Engineer: One phenylalanine stands out on this target, an Abi-like protein from Bacteroidales, because so much of the starting minibinder gathers around its ring.

The target sequence is MTKTATTIDEQIDLLKERGLTIQDEHKAREILLDIGYYRLGFYLFPFEKSFPNLSNRTHDYFPGATFEDAVNLYYFDFDLRLLLLRYLTRIEIAFCTALVYNLSNKYNSNSGYSENS

The starting binder is DWEDDFEELLKKLKKFLGVSDDSETAKRALEKLIKIKIKDLSSDNSKEELIELGVEYLVVLFELFPEYQKSKNN

A model of the two together, with the target as the first chain:
Amino acid sequence: MTKTATTIDEQIDLLKERGLTIQDEHKAREILLDIGYYRLGFYLFPFEKSFPNLSNRTHDYFPGATFEDAVNLYYFDFDLRLLLLRYLTRIEIAFCTALVYNLSNKYNSNSGYSENS
Amino acid sequence: DWEDDFEELLKKLKKFLGVSDDSETAKRALEKLIKIKIKDLSSDNSKEELIELGVEYLVVLFELFPEYQKSKNN
Repeated sequence: MTKTATTIDEQIDLLKERGLTIQDEHKAREILLDIGYYRLGFYLFPFEKSFPNLSNRTHDYFPGATFEDAVNLYYFDFDLRLLLLRYLTRIEIAFCTALVYNLSNKYNSNSGYSENS
Repeated sequence: DWEDDFEELLKKLKKFLGVSDDSETAKRALEKLIKIKIKDLSSDNSKEELIELGVEYLVVLFELFPEYQKSKNN
């Protein structure tokens, strides 16, 4: 009845109970405040013994897994997504250009008449 | 051209990861990332399907991460 929210300290305690090493707890508190426990949880999942199984998921981390590894994975993903976004934009432009070309050819061929709907 | 865009992105990915030009890991990873993106775009995905796509993505990240870490330490 008295528990209404999970504190940063409770989050750190839980991660340690699950076997995660936290090399710098002061820094870890700052990172949890900035990134958030749920968001960081996505990047903690690969360090679980059961990964990638969802149906047999355990809550235990591999020996040697660290909080800092998960944070580094988060930043790696951030940079990877920036790289992909740049090229995904170029791919989207190429796709839209092809789509416009196909639509222009279709309307010219049909002369404004639509038979297929 | 899609093939040119794929090869250019692959070269950028290899440089980002710090791996050699003949890395099959980087090529396979990029192919998987494109397939995941297509599934995400074409989907009326259920909650369960979105979770599975997230896991597929994490598998790719975790395959690449050791290569990236090695390049950062060198």

How do they fit together?

Analyst: All structures and outcomes here come from prediction, so real binding may differ. That ring is the target's Phe76, on a helical stretch running past Asp77 and Leu83 to Tyr87 and Ile91. Binder helix 1 lies along it, and helix 2 touches Leu88. Helix 3 covers Phe76 and reaches a neighbouring target patch around Pro46 and Phe51.

Engineer: Take Leu61→Glu + Leu64→Tyr in binder helix 3. Both leucines touch the target's Phe76, and Leu61 also meets Asp77.

Analyst: The pair is predicted to be severely damaging, and no reliable pose emerges. Glutamate would put a negative charge beside Asp77 and an aromatic ring, a plausible cause, though the bulkier tyrosine may contribute.

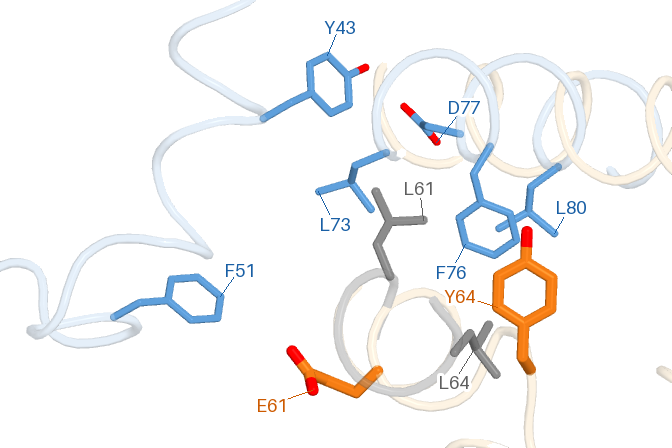
Leu61→Glu + Leu64→Tyr, overlaid on the earlier pose near target Phe76 and Asp77, with old side chains gray, new ones orange and target residues blue. Only one of the repeated predictions is pictured each time, with dashes for its possible hydrogen bonds; a bond that most other predictions lack is treated as absent in the text.

Engineer: What about Leu13→Phe in helix 1, where the leucine rests on the target's Leu83?

Analyst: Computed binding goes up, making this the best design so far. Phenylalanine keeps Leu83 and also reaches the target's Leu80, probably covering that nonpolar surface more fully.

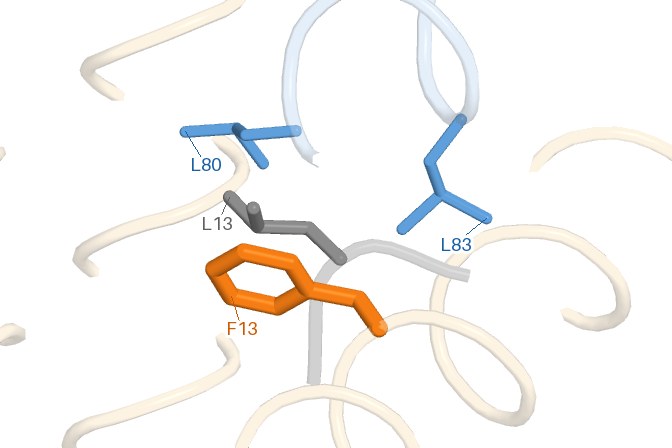
Leu13→Phe beside target Leu80 and Leu83.

Engineer: On that design, consider Val55→Ile + Tyr57→Phe in helix 3. Val55 touches the target's Pro52 and Leu54, while Tyr57 hydrogen-bonds to Asp77 and lies against Arg81.

Analyst: They are predicted to weaken binding, so neither stays. In a different pose, isoleucine touches only Leu54, and phenylalanine meets Asp77 and Leu80 without a hydrogen bond. The missing hydroxyl is a likely cause, but the edits can't be separated.

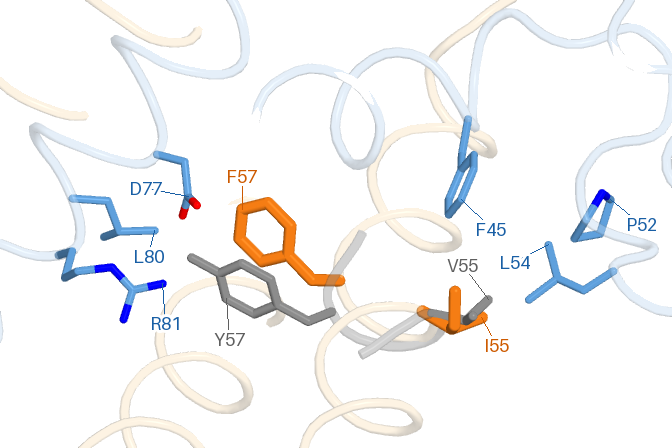
Val55→Ile + Tyr57→Phe with target Pro52, Leu54, Asp77 and Arg81.

Engineer: And Phe16→Leu + Leu41→Ile? Phe16 in helix 1 spans the target's Phe76, Asp79, Leu80 and Leu83. Leu41 in helix 2 touches Glu92.

Analyst: This is predicted to be tolerated, without a gain worth keeping. Leucine gives up only Leu83, and isoleucine still touches Glu92. New hydrogen bonds from the end of helix 3 may offset the smaller side chain.

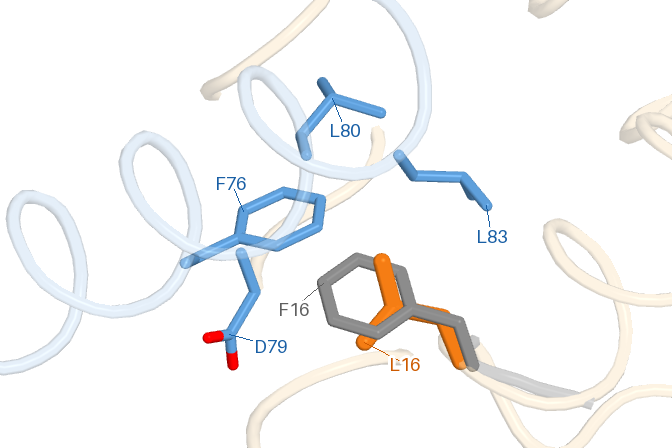
Phe16→Leu near target Phe76, Asp79, Leu80 and Leu83, with the old binder overlaid on the new pose.

Engineer: How does Ser42→Trp + Leu58→Tyr fare? Ser42 is in a binder loop with no lasting contact. Leu58 in helix 3 nestles among the target's Phe42, Pro46 and Phe51.

Analyst: Computed binding drops sharply. Tryptophan reaches the target's Leu88, and tyrosine hydrogen-bonds to the Phe42 backbone, but the binder shifts and its Asp5 loses a salt bridge to Arg90. Tyrosine may be too large for that pocket, though tryptophan could also be responsible.

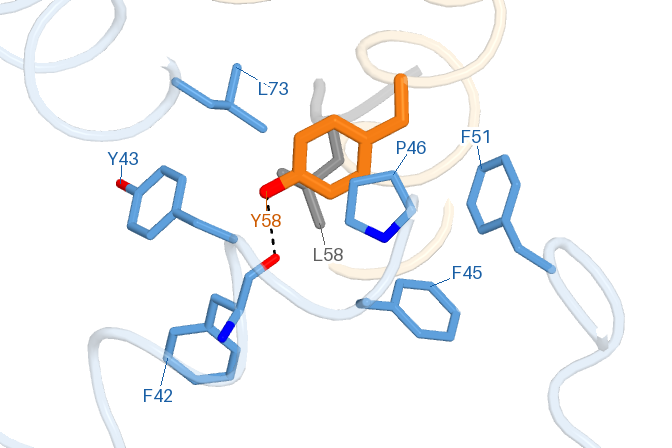
Leu58→Tyr among target Phe42, Phe45, Pro46, Phe51 and Leu73.

Engineer: What of Ser42→Lys alone, at that same uninvolved loop position?

Analyst: It is predicted to be harmless, with no benefit, so serine stays. Lysine finds no lasting partner either and presumably remains in solvent.

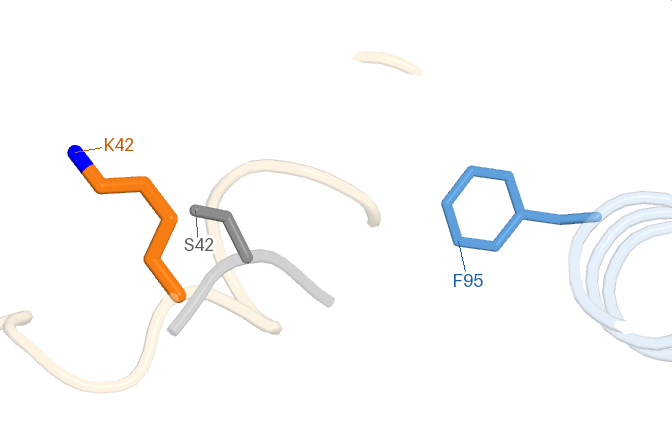
Ser42→Lys with target Phe95.

Engineer: Next is Ser43→Pro + Gly54→Ser. The binder's Ser43, in the loop, has no stable contact, and Gly54 in helix 3 only grazes the target's Phe42.

Analyst: Together they are predicted to strengthen binding, and both join the best design so far. The contacts don't explain it, since proline has no stable partner and serine still only grazes Phe42. Proline might stiffen the loop, or replacing glycine might steady the helix.

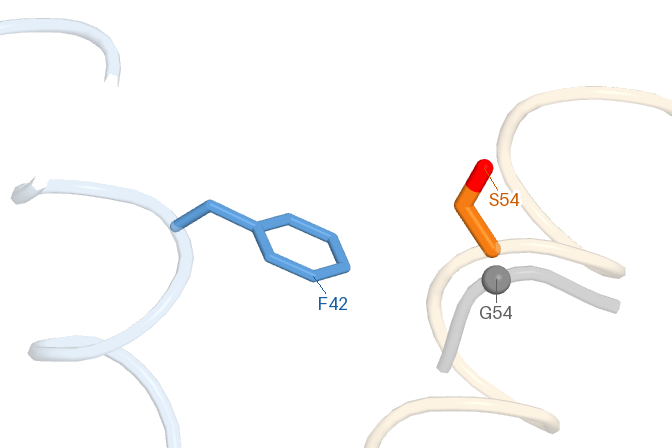
Gly54→Ser beside target Phe42.

Engineer: Then Asp40→Ser + Tyr57→Trp? Asp40 in helix 2 has no regular partner, while Tyr57 holds the target's Asp77 and touches Arg81.

Analyst: Computed binding hardly moves, and neither is kept. Serine remains unengaged. Tryptophan hydrogen-bonds to Asp77 and lies against Arg81 and Leu84, which suggests its ring NH can stand in for tyrosine's hydroxyl.

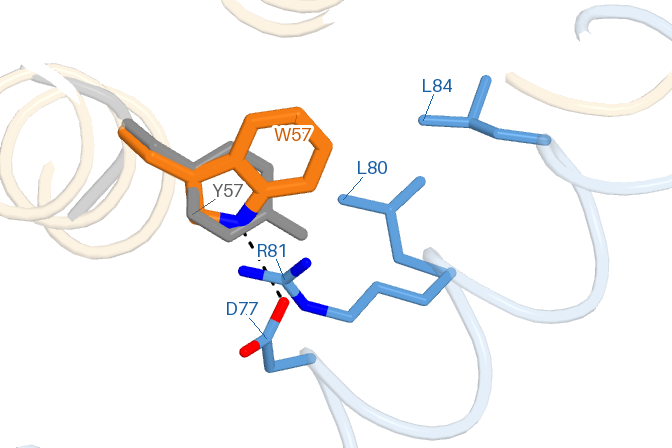
Tyr57→Trp with target Asp77, Arg81 and Leu84.

Engineer: Consider Tyr57→Leu + Phe65→Ile. Tyr57 has that bond to Asp77, and Phe65, further along helix 3, contacts the target's Asn72, Leu73 and Phe76.

Analyst: The combination is predicted to be very harmful. There is no trustworthy pose to read contacts from. Leucine cannot donate the hydrogen bond and isoleucine lacks the ring's reach, so either loss could matter.

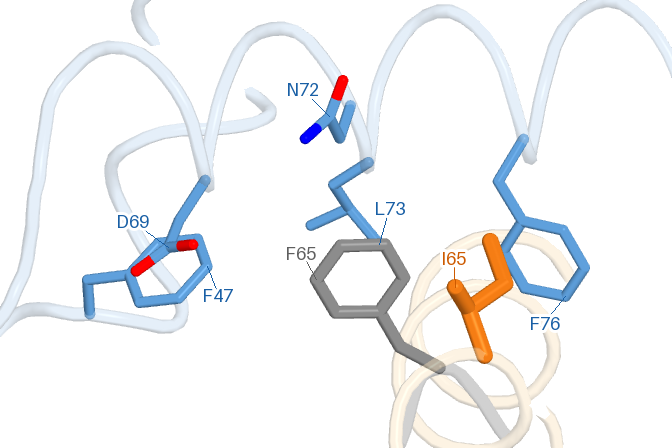
Phe65→Ile, overlaid on the earlier pose near target Asn72, Leu73 and Phe76.

Engineer: What happens with Trp2→Phe + Leu50→Lys? Trp2 at the start of helix 1 touches the target's Ile91. Leu50 in helix 3 makes no lasting contact.

Analyst: This is predicted to be advantageous and becomes the best design so far. Phenylalanine contacts Arg90, Ile91 and Ala94, while lysine stays unengaged. The binder's Phe6 and Ile34 now meet the target's Tyr87, and Glu8 lets go of it. The smaller ring may seat helix 1 better, though lysine could help by replacing an exposed nonpolar group.

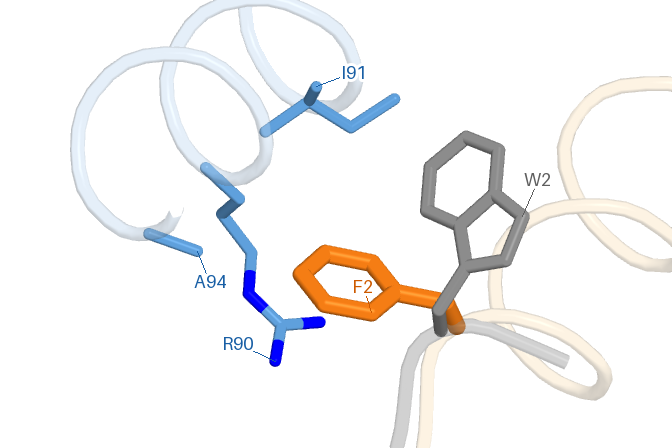
Trp2→Phe beside target Arg90, Ile91 and Ala94.

Engineer: Now Lys37→Arg + Tyr57→Glu. Lys37 in helix 2 touches the target's Leu88, near the like-charged Arg81, and Tyr57 bonds to Asp77.

Analyst: Computed binding falls steeply. Arginine forms a salt bridge with Asp77 and glutamate another with Arg81, but arginine is still close to Arg81's positive charge. The new ion pairs apparently cannot repay the loss of tyrosine's ring and hydrogen bond, although arginine may carry its own cost.

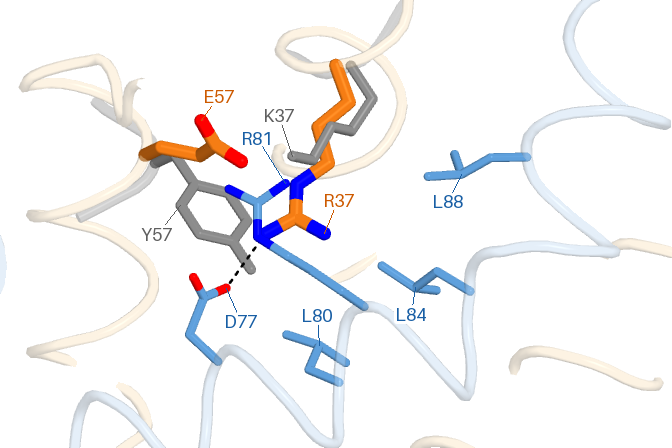
Lys37→Arg + Tyr57→Glu with target Asp77, Arg81, Leu84 and Leu88.

Engineer: And Phe65→Val by itself, replacing the ring against the target's Asn72, Leu73 and Phe76?

Analyst: That is predicted to weaken binding. Valine keeps Leu73 and Phe76 but loses Asn72, so this spot seems to need a larger nonpolar surface.

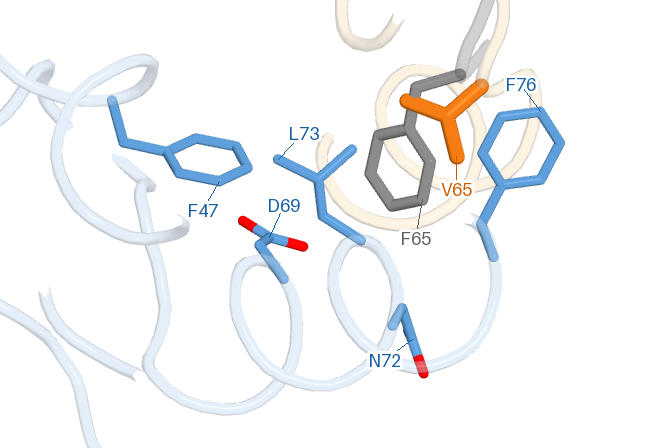
Phe65→Val near target Asn72, Leu73 and Phe76.

Engineer: How about Phe62→His in helix 3, where the ring sits on the target's Pro46 and Phe47?

Analyst: It is predicted to be highly damaging. The binder adopts another pose, with histidine hydrogen-bonded to the Pro46 backbone and touching Phe51 and the target's own Phe62. The Phe47 contact is gone, perhaps because a polar ring suits that greasy patch poorly.

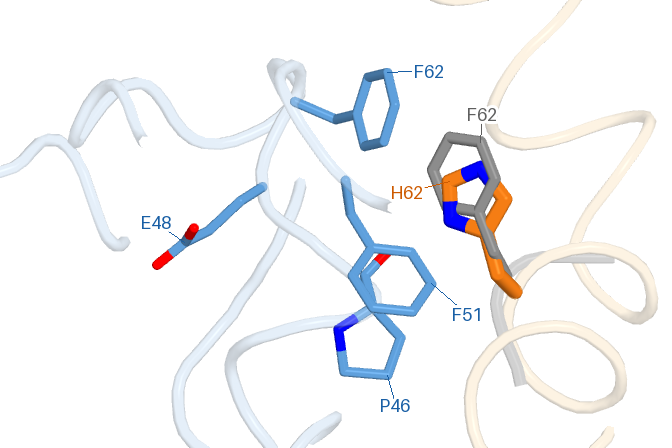
Phe62→His near target Pro46, Phe51 and Phe62, with the old binder overlaid on the new pose.

Engineer: Take Leu41→Phe + Phe62→Met. The binder's Leu41 touches the target's Glu92 and Phe95, and its Phe62 covers Pro46 and Phe47.

Analyst: These are predicted to be tolerated, but bring no advance and aren't carried forward. The new phenylalanine meets Ile91 and Glu92. Methionine keeps Pro46 and Phe47 and adds Leu73, suggesting that nonpolar character matters more here than a ring.

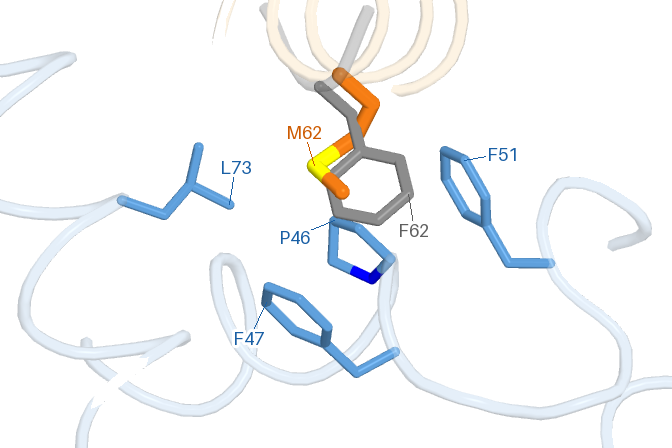
Phe62→Met with target Pro46, Phe47 and Leu73.

Engineer: What about Leu58→Phe + Gln69→Ser? Leu58 sits among the target's Phe42, Phe45, Pro46 and Phe51. Gln69, late in helix 3, just brushes Asp69 and Asn72.

Analyst: Computed binding goes far down. Phenylalanine gains Tyr43 and Leu73 but loses Phe45, and serine has no stable contact. The binder shifts, pulling helix 1 off Ile91 and breaking the salt bridge to Arg90. As with tyrosine, the ring probably overfills the pocket, though this edit also has a companion.

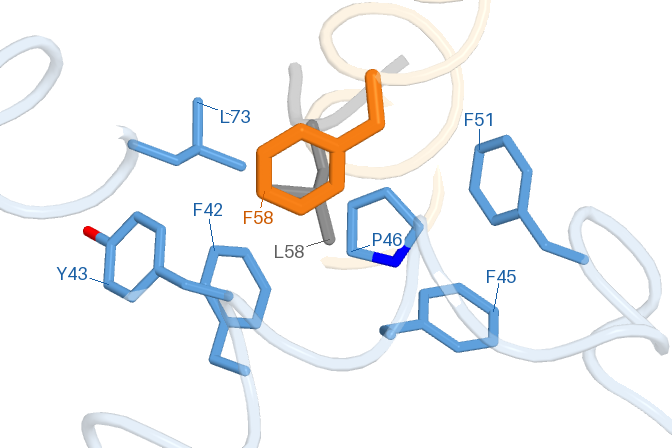
Leu58→Phe among target Phe42, Tyr43, Phe45, Pro46, Phe51 and Leu73.

Engineer: And Phe13→His + Leu58→Asn? Phe13 covers the target's Leu80 and Leu83, and Leu58 fills that same pocket by Phe42.

Analyst: The pair is predicted to weaken binding greatly. In a shifted pose, histidine leaves the leucines for Tyr75 and Phe76 and hydrogen-bonds to Asp79. Asparagine bonds to the Phe42 backbone. Both put polar groups at nonpolar sites, and the new bonds seemingly fail to compensate.

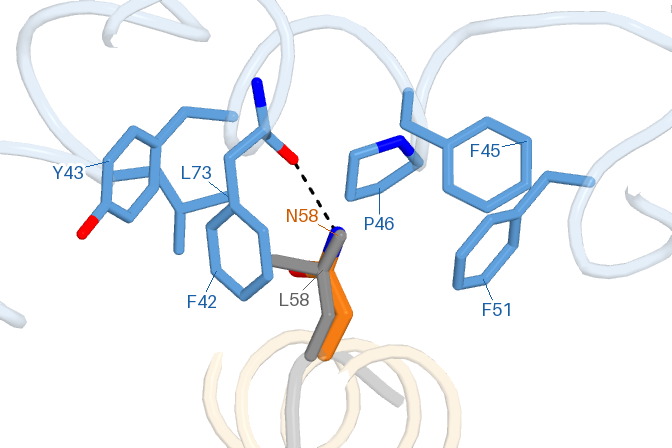
Leu58→Asn among target Phe42, Phe45, Pro46 and Phe51.

Engineer: What does Tyr68→Lys do? That tyrosine, near the end of helix 3, leans on the target's Phe76.

Analyst: This single edit is predicted to be very harmful. Lysine leaves Phe76 for a salt bridge with the target's Asp69 and a hydrogen bond to its Gly64 backbone. The binder slides, and helix 1 loses Ile91 and its salt bridge to Arg90. Tyrosine's ring likely helps hold the whole binder in register.

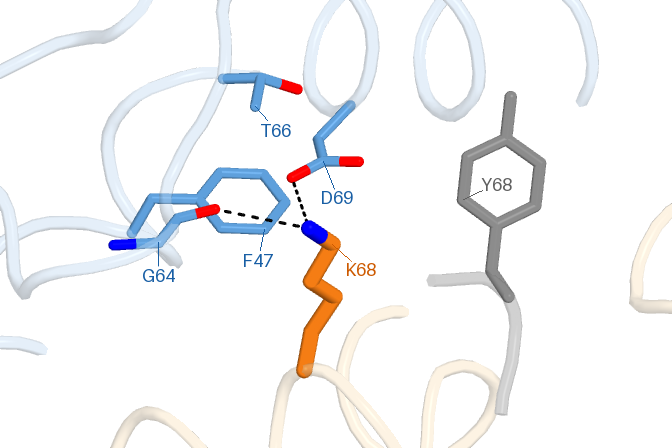
Tyr68→Lys near target Gly64 and Asp69, with the old binder overlaid on the new pose.

Engineer: Consider Phe2→Leu + Tyr57→Phe. Phe2 contacts the target's Arg90, Ile91 and Ala94, while Tyr57 bonds to Asp77 and touches Arg81.

Analyst: Computed binding declines substantially. Leucine touches only Tyr87, and phenylalanine only Leu80. Both positions lose their former partners, so each edit may contribute.

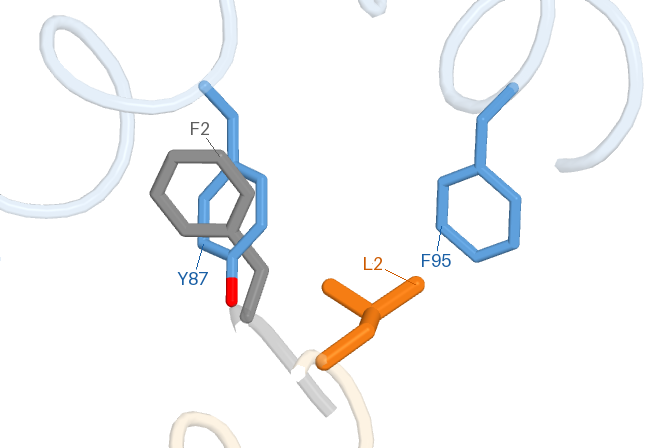
Phe2→Leu near target Tyr87 and Phe95, with the old binder overlaid on the new pose.

Engineer: And Ile34→Val + Phe65→His? Ile34 in helix 2 touches the target's Tyr87, and Phe65 lies against Asn72, Leu73 and Phe76.

Analyst: They are predicted to be strongly damaging. The pose changes, leaving valine only skimming Leu80 and Leu84, and histidine with no lasting contact. That fits a need for a large nonpolar group at position 65, though shortening Ile34 may add to the loss.

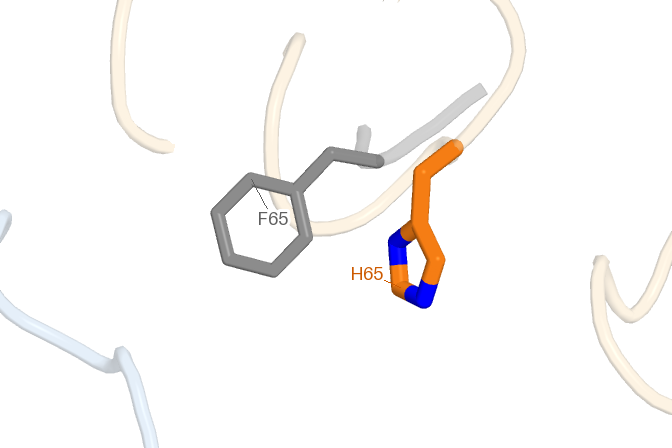
Ile34→Val + Phe65→His, shown at position 65 with the old binder overlaid on the new pose and no target residue close enough to draw.

Engineer: Which design comes out best overall?

Analyst: The one carrying Trp2→Phe + Leu13→Phe + Ser43→Pro + Leu50→Lys + Gly54→Ser. It is predicted to bind far better than the start, with a confidently modelled interface.

Its sequence is DFEDDFEELLKKFKKFLGVSDDSETAKRALEKLIKIKIKDLSPDNSKEEKIELSVEYLVVLFELFPEYQKSKNN

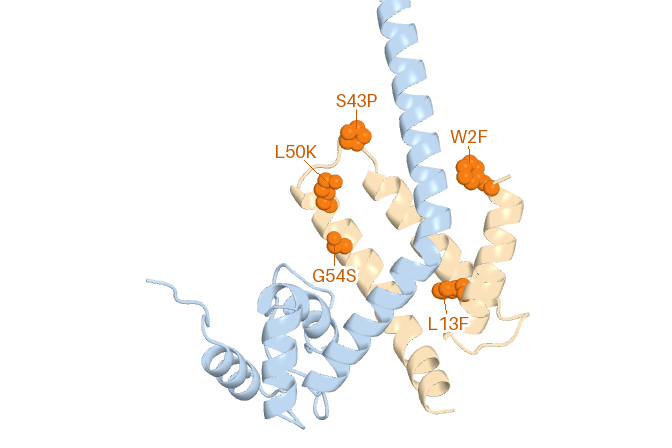
The final complex, with the target pale blue, the binder pale orange and side chains that differ from the start as orange spheres.

Engineer: So what does this target want from a binder?

Analyst: The predictions favor broad nonpolar coverage with a few polar anchors. On binder helix 1, they favor phenylalanine at 13 over the target's Leu80 and Leu83, probably phenylalanine at 2 by Ile91, and keeping Asp5 paired with Arg90.

On helix 3, they favor leucine at 58 in the Phe42 pocket, and phenylalanine or methionine at 62 over Pro46 and Phe47. Phe65 and Tyr68 belong against the target's Phe76, alongside Leu61 and Leu64. Position 57 seems to need a ring that donates a hydrogen bond to Asp77, either tyrosine or tryptophan. The evidence for 2, 57, 58, 61 and 64 comes only from paired edits, so it is less certain.

Binder positions 16 and 41 appear to accept other nonpolar residues. The predictions argue against rings at 58, small side chains at 65, and polar or charged replacements on the nonpolar patches, even when these gain a hydrogen bond or salt bridge.